The starting design is a helical minibinder of 82 residues, modelled with its second helix lying across the strands and loops of a DUF1801 domain-containing protein.

Target sequence: MAKNNKPASEEQVADYLGKLDHPLKDVVEALREIVLATDTEIGEQVKWNSPSFYYKGEMKEFDAKEYKRDIVVFNLHKKDTVLLVFPTGAVVNDKTGFLEGKYPDGRRMAKFSAIDEVQIKKKDLQAVLKEWLKQVEK

Starting binder sequence: LEEYLEEIIEIIENLENDDLVKELRFLLWGIEFLKGEENPELIKKILRKMLKIVREIGKGRYSEELIEELEKVIEEFEKSVQ

Computed backbone of the complex, before any changes:
Amino acid sequence: MAKNNKPASEEQVADYLGKLDHPLKDVVEALREIVLATDTEIGEQVKWNSPSFYYKGEMKEFDAKEYKRDIVVFNLHKKDTVLLVFPTGAVVNDKTGFLEGKYPDGRRMAKFSAIDEVQIKKKDLQAVLKEWLKQVEK
Amino acid sequence: LEEYLEEIIEIIENLENDDLVKELRFLLWGIEFLKGEENPELIKKILRKMLKIVREIGKGRYSEELIEELEKVIEEFEKSVQ
């Protein structure tokens, strides 16, 4: 296998979703569409064996140990939950209450258990994503 | 459970592979999310996934002592889950 011949990021996510056997797959797909629709500078990839969304625009140089480009990653281990993990969610001043956790490492989370929650929480998710994008240092 | 999480994090910070550290930390974050739920079999499954990753990547790339220490802590954590 050539180590530098990866599929394009969009093909990786499409292939992952095509093979996904998760009871909340419809929730995953709806959340993916909402995240991508929020801003054209949000990209998608499969990272950590998970659907992952990152900032693809111009950004100040950063240490590779930091989660500078990572916006949100979906943890799908639990069959009844789609867990959204924001590795640097603490940079967001979340006025909506959408983000959960007070973790010292700065991560924040949100969970979805049903398709109806996606529409209810859509505006809050997009507000969090827009606030995250405002914090990007260029 | 908290002591195992902290010990694993301290060990993985010594791996000179940022993507591997981030992947392992993502799995630990998932485990921490589950600690308020009685789901020991899912926690064990995630820990076994971590072991598989550590074993595949540790071959010849890192000191045997560091990899062995990490494997032992993960295995002890898995055995402690009820």

All structures are computed, and every effect on binding is a judgement drawn from a predicted interface, not a measurement.

Near the beginning of the binder's second helix, Asp18, Lys22 and Glu23 meet the target's Trp48 and its loop from Ala64 to Tyr67. In the middle, Phe26, Trp29 and Phe33 cover a largely nonpolar surface that includes the target's Val73, Leu83, Val85, Pro87 and Met109. The binder's Glu32 and Glu37 form salt bridges with the target's Arg107 and Lys78, respectively, while Leu42 and Ile46 of the third helix rest near the target's His77. Each round mutates the best binder so far, called the template.

Round 1 introduces N39E, and the model suggests that affinity for the target rises. The binder's Asn39, in the loop after the second helix, only grazes the target's Lys78. Glutamate packs against that lysine and forms a salt bridge with it. The added reach and negative charge probably outweigh a lost contact between the binder's Leu42 and the target's His77. N39E enters the template.

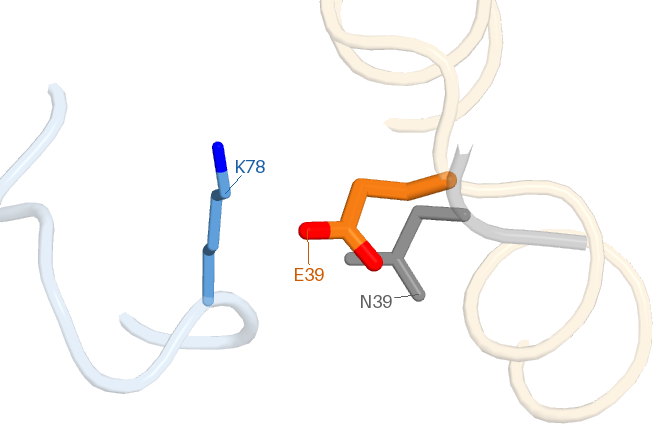
N39E beside the target's Lys78, with the old side chain in gray, the new one in orange and target residues in blue. Here and below, any dashes link polar atoms that lie close in one sampled model; a bond that most other predictions lack is treated as absent in the text.

Once L34V is introduced in round 2, the predicted interaction weakens. Valine still touches the target's Lys78 from the second helix, as leucine does, and the Leu42 contact with the target's His77 returns. However, the binder's Glu39 stops packing on Lys78. The shorter, branched side chain may support this cluster less well, and Leu34 stays.

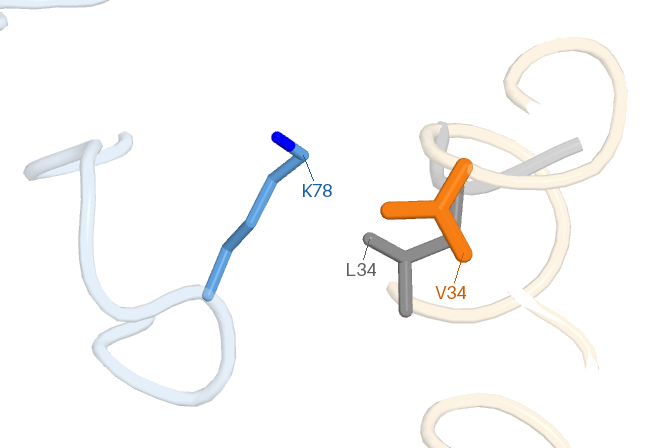
L34V with the target's Lys78.

In round 3, L51E makes the modelled interaction much weaker than the template's. Neither residue at this third-helix position contacts the target consistently, yet the salt bridges from the binder's Asp18 and Glu39 to the target's Lys65 and Lys78 disappear. A charge in place of leucine may disturb the binder's own packing.

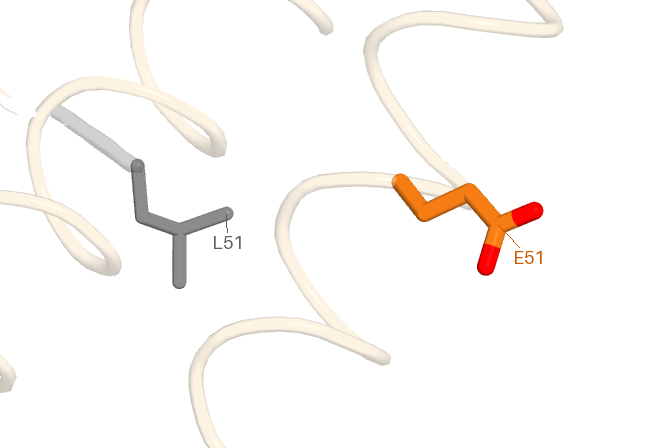
L51E, with the old binder laid onto the new pose and no target residue close enough to draw.

Swapping in E16S in round 4 is expected to give a weaker binder. This position, in the loop before the second helix, has no lasting target contact with either side chain. The binder's Arg25 gains a hydrogen bond to the target's Tyr67, while Asp18 loses its salt bridge to the target's Lys65. Any effect appears indirect, and the template is unchanged.

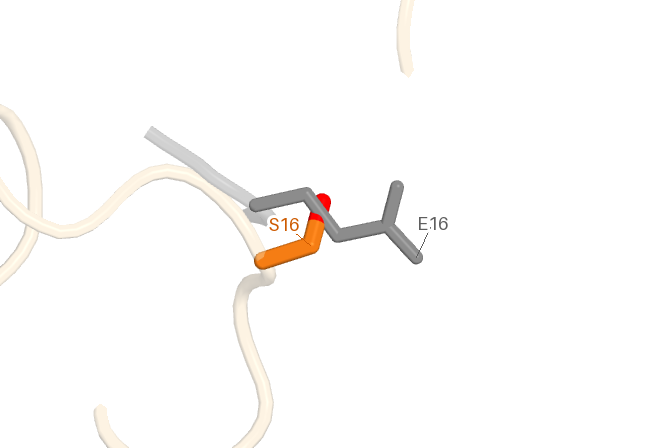
E16S, with no target residue near enough to be shown.

K22L, in round 5, seems to diminish predicted affinity sharply. The binder's Lys22 lies against the target's Trp48, Lys65 and Tyr67 and hydrogen-bonds to the backbone of Ala64 and Glu66. Leucine keeps the aromatic contacts but has no amino group for those bonds. The neighbouring Asp18 also loses its contact with Ala64 and its salt bridge to Lys65, suggesting that in this setting leucine loosens the hold on the target's loop. The template keeps Lys22.

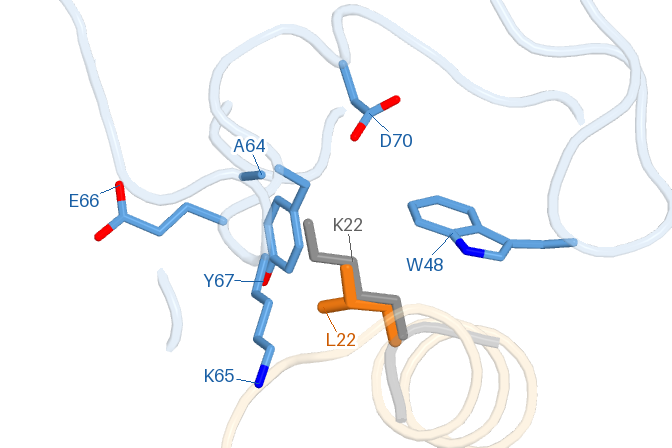
K22L with the target's Trp48, Ala64, Lys65, Glu66 and Tyr67.

For E37D in round 6, the model suggests lower affinity. The binder's Glu37 packs on the target's Lys78 and, in the template, forms salt bridges with both Lys78 and Lys111. Aspartate retains only the bridge to Lys78. The charge is the same, so the missing methylene is the likely cause, and Glu37 is kept.

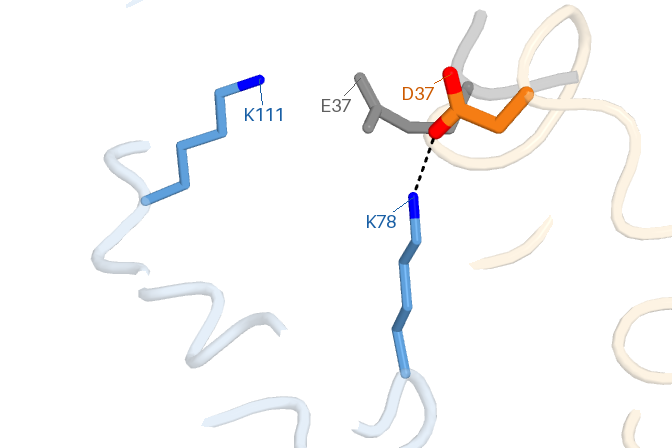
E37D with the target's Lys78 and Lys111.

With F26L in round 7, the computed interaction weakens greatly. The binder's Phe26 contacts the target's Trp48, Ser50, Val73, Asn75 and Val85. Leucine gives up Ser50 and Asn75 and picks up Tyr67. The pose shifts, and the binder's Glu39 leaves the target's Lys78. A broad, flat ring probably seats the helix better than a smaller aliphatic group.

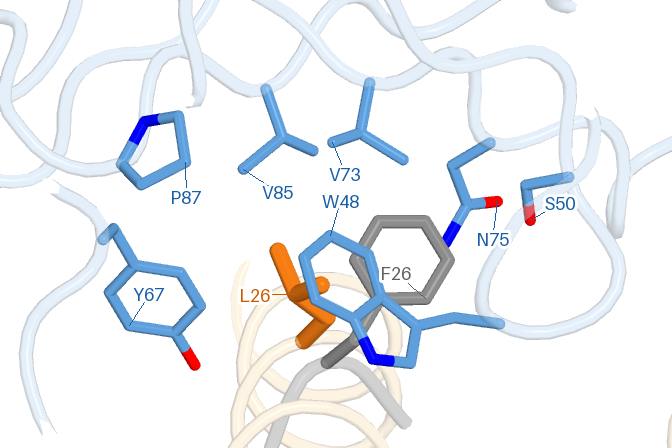
F26L among the target's Trp48, Ser50, Tyr67, Val73, Asn75 and Val85.

Round 8 tests E32L, which makes the predicted interaction far weaker than the template's. Leucine cannot replace the salt bridge from the binder's Glu32 to the target's Arg107, and the variant cannot be placed on the target with confidence. That charge pair may be an important anchor.

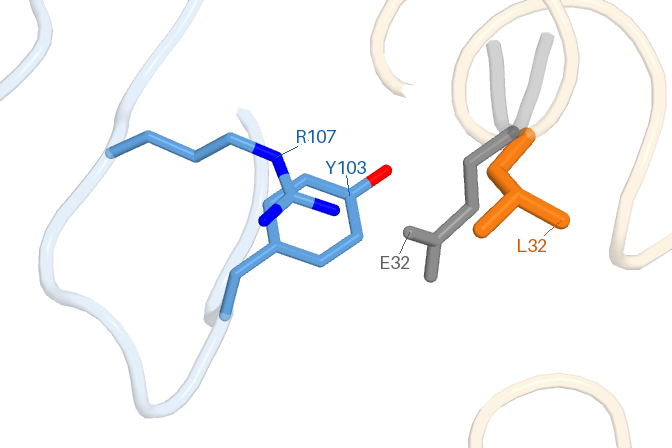
E32L with the target's Tyr103 and Arg107.

Swapping in E23G+E37S+L42I in round 9 is predicted to leave a much weaker binder. Glycine hardly reaches the target's Trp48, on which Glu23 packs. Serine loses Glu37's salt bridges to the target's Lys78 and Lys111, and isoleucine drops Leu42's contact with Lys78. The binder's Glu39 also disengages. Both ends of the interface lose contacts, so no single mutation can be blamed.

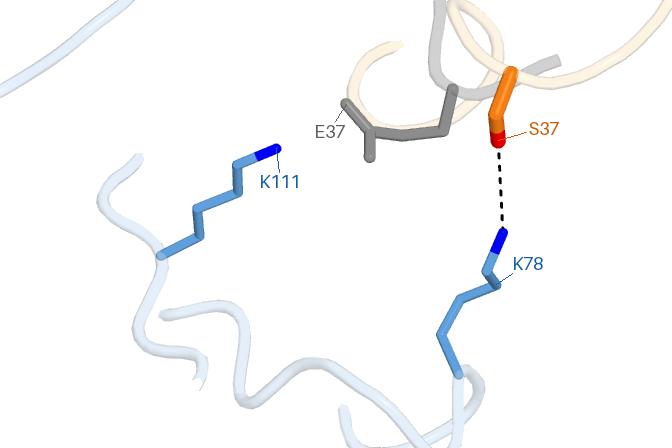
E37S with the target's Lys78 and Lys111.

E23F+I46S+K49Y, in round 10, seems to reduce modelled affinity substantially. Phenylalanine packs on the target's Trp48, as glutamate does. On the third helix, serine loses Ile46's contact with the target's His77, and tyrosine loses Lys49's faint contacts with the target's Asn49 and His77. Salt bridges to the target's Lys65 and Lys111 also go. The individual contributions cannot be separated, and none is carried forward.

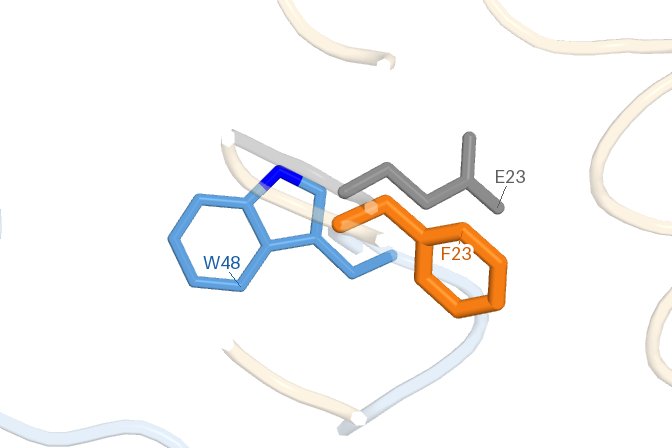
E23F beside the target's Trp48.

Round 11 tries E23M, and the model suggests much lower affinity. Methionine still packs on the target's Trp48, but the pose shifts. The binder's first helix reaches the target's His77 through Tyr4 and Glu7, while Asp18 leaves the target's Ala64 and Lys65. Touching Trp48 is apparently not enough, and glutamate may help set the helix's orientation.

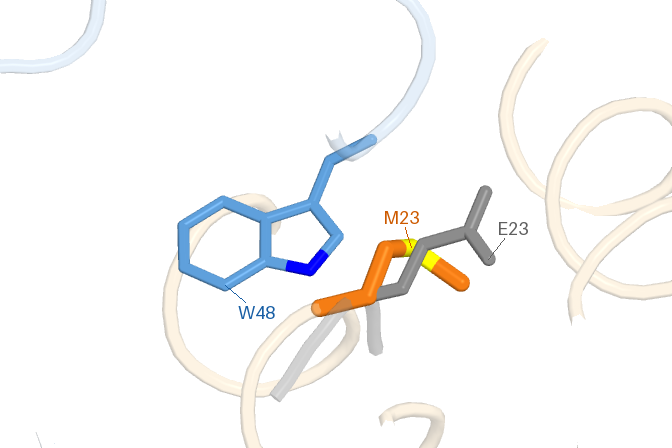
E23M beside the target's Trp48.

Once L27T is introduced in round 12, the predicted interaction weakens markedly. The binder's Leu27 only brushes the target's His77, and threonine is similarly peripheral to Asn75 and His77. Elsewhere, Trp29 loses its hydrogen bond to the target's Asp105, and Phe33 trades the target's Lys111 for Glu100 and Tyr103. Threonine, which suits helices less well, may unsettle the segment carrying these aromatic residues.

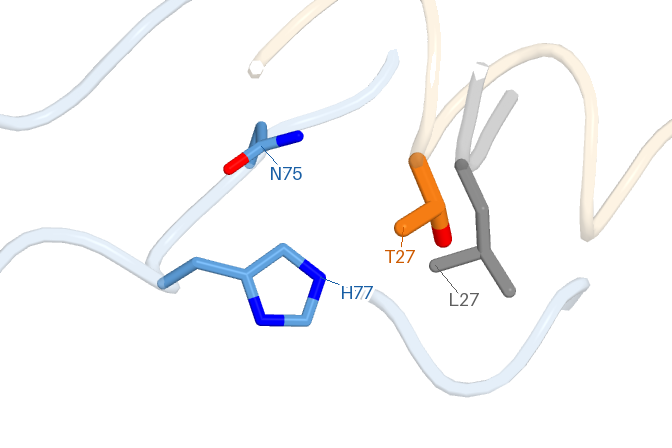
L27T with the target's Asn75 and His77.

In round 13, L27M+L34Q+E39Q makes the computed interaction weaker than the template's. Methionine packs more fully on the target's His77, and Gln34 preserves the contact with the target's Lys78. Neutral Gln39, however, cannot form Glu39's salt bridge to that lysine, and the binder's Trp29 again loses its bond to the target's Asp105. A cost from the lost charge would fit round 1, but it is not isolated here. The template stands.

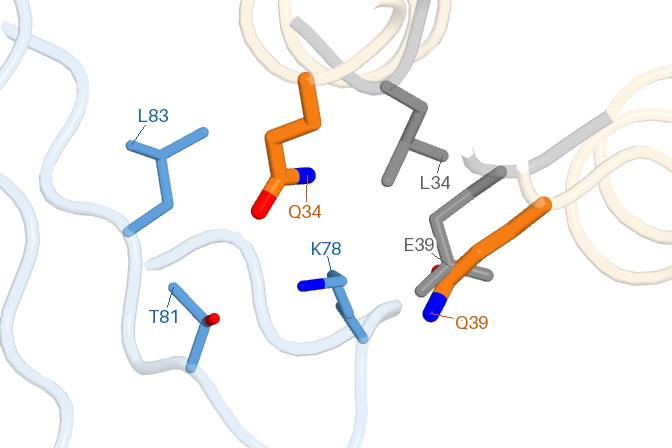
L34Q+E39Q with the target's Lys78, Thr81 and Leu83.

Swapping in E32D+F33L+E37Y in round 14 is expected to give a far weaker binder. These mutations shorten the acid facing the target's Arg107, remove the ring covering its Thr81, Leu83, Met109 and Lys111, and take away a charge paired with its Lys78 and Lys111. No reliable pose emerges, so the loss can only be assigned to the set.

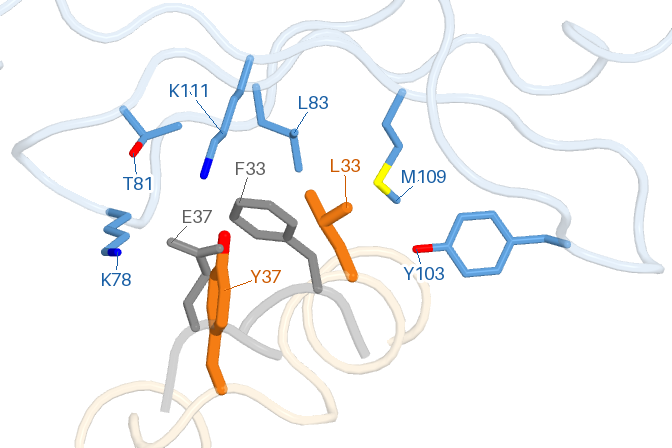
F33L+E37Y laid onto the earlier design's pose, near the target's Lys78, Thr81, Leu83, Met109 and Lys111.

E23Y, in round 15, seems to lower predicted affinity steeply. Tyrosine keeps the packing on the target's Trp48 and adds a hydrogen bond to its backbone. As with methionine, though, the binder's first helix meets the target's His77 and Asp18 loses its bridge to the target's Lys65. The bridge from Glu37 to the target's Lys111 also breaks. The local gain apparently fails to offset these changes, and Glu23 remains.

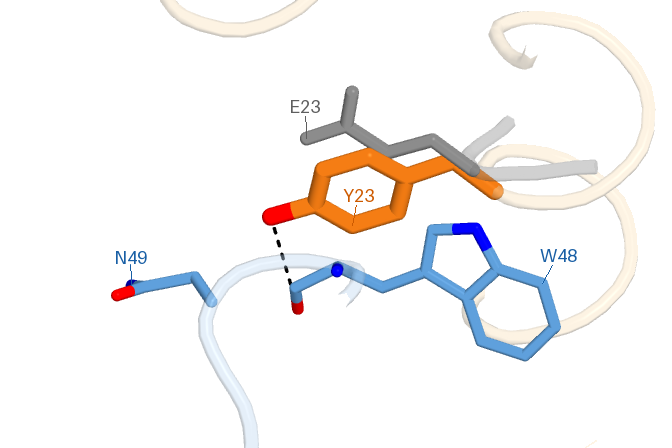
E23Y with the target's Trp48 and Asn49.

For E37W in round 16, the model suggests a large fall in affinity. A bulky, neutral ring replaces the acid that pairs with the target's Lys78 and Lys111, and the binder's placement becomes uncertain. Together with E37D, this implies that the position needs both charge and reach.

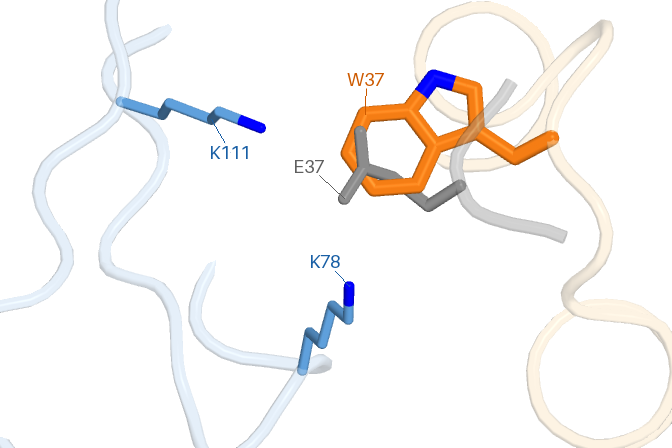
E37W laid onto the earlier design's pose, beside the target's Lys78 and Lys111.

When F26T+E32D+E37Y is introduced in round 17, the modelled interaction weakens severely. Threonine removes the ring that covers the target's Val73 and Val85, while the other mutations again alter the partners of its Arg107, Lys78 and Lys111. No pose is predicted with confidence. The result agrees with the single mutations at these positions, although it does not show which matters most.

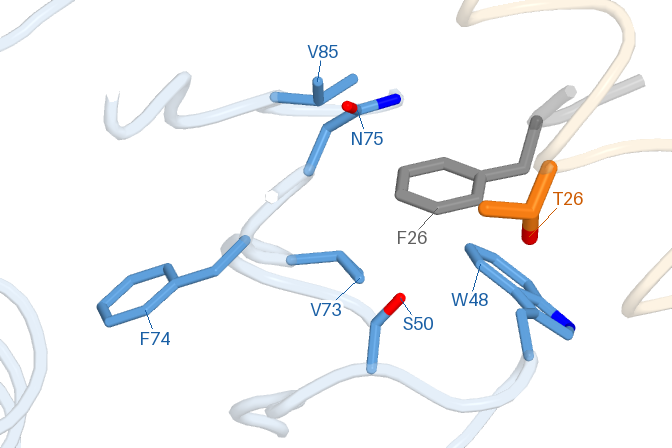
F26T laid onto the earlier design's pose, near the target's Trp48, Ser50, Val73, Asn75 and Val85.

In round 18, D18A+K22L+F33W makes the predicted interaction stronger than the template's. Ala18 still packs on the target's Ala64 and Lys65, without the salt bridge. Leu22 gives up lysine's hydrogen bonds but packs on the target's Trp48, Lys65, Glu66 and Tyr67, with a backbone hydrogen bond to Tyr67. The binder's Glu13, Leu15 and Arg25 gain hydrogen bonds to the target's Lys65, each involving a backbone group.

Farther along, the larger Trp33 keeps the target's Thr81, Leu83 and Met109 and exchanges Lys111 for Asn75 and Lys78, while the binder's Phe26 releases Ser50 and Asn75. K22L alone is strongly unfavorable in round 5, so either its effect depends on its companions or they more than compensate for it. No single mutation can take the credit, and all three enter the template.

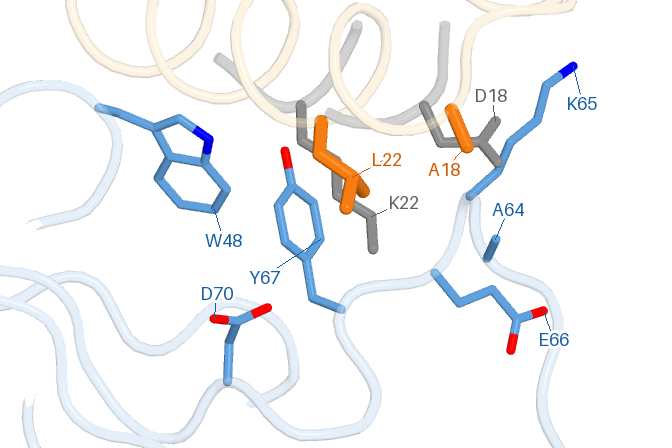
D18A+K22L with the target's Trp48, Ala64, Lys65, Glu66 and Tyr67.

The best design overall is the start plus D18A+K22L+F33W+N39E. Its interface is modelled with confidence, and it is predicted to bind far better than the starting design.

Final binder sequence: LEEYLEEIIEIIENLENADLVLELRFLLWGIEWLKGEEEPELIKKILRKMLKIVREIGKGRYSEELIEELEKVIEEFEKSVQ

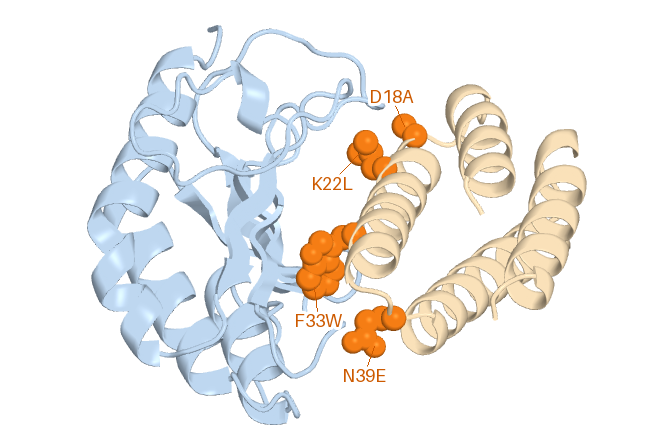
The final complex, with the target in pale blue, the binder in pale orange and the side chains that differ from the start as orange spheres.

For this target, the predictions favor a helix with an aromatic centre and well-placed acids toward one end. The binder's Phe26 covers the target's Trp48, Val73 and Val85, Trp29 lies by Pro87 and hydrogen-bonds to Asp105, and a large ring at position 33 covers Leu83 and Met109. Glutamates are preferred at binder position 32 for the target's Arg107, at 37 for Lys78 and Lys111, and at 39 for Lys78. At the other end, Glu23 is favored beside the target's Trp48, and the loop around its Lys65 accepts nonpolar packing with backbone hydrogen bonds, although Ala18 and Leu22 are supported only together with Trp33.

The predictions argue against shrinking Phe26, shortening Glu37, or replacing the interface glutamates with nonpolar or aromatic side chains. They also favor keeping Leu34 beside the target's Lys78, and retaining Glu16, Leu27 and Leu51, which appear to matter despite little or no direct contact with the target.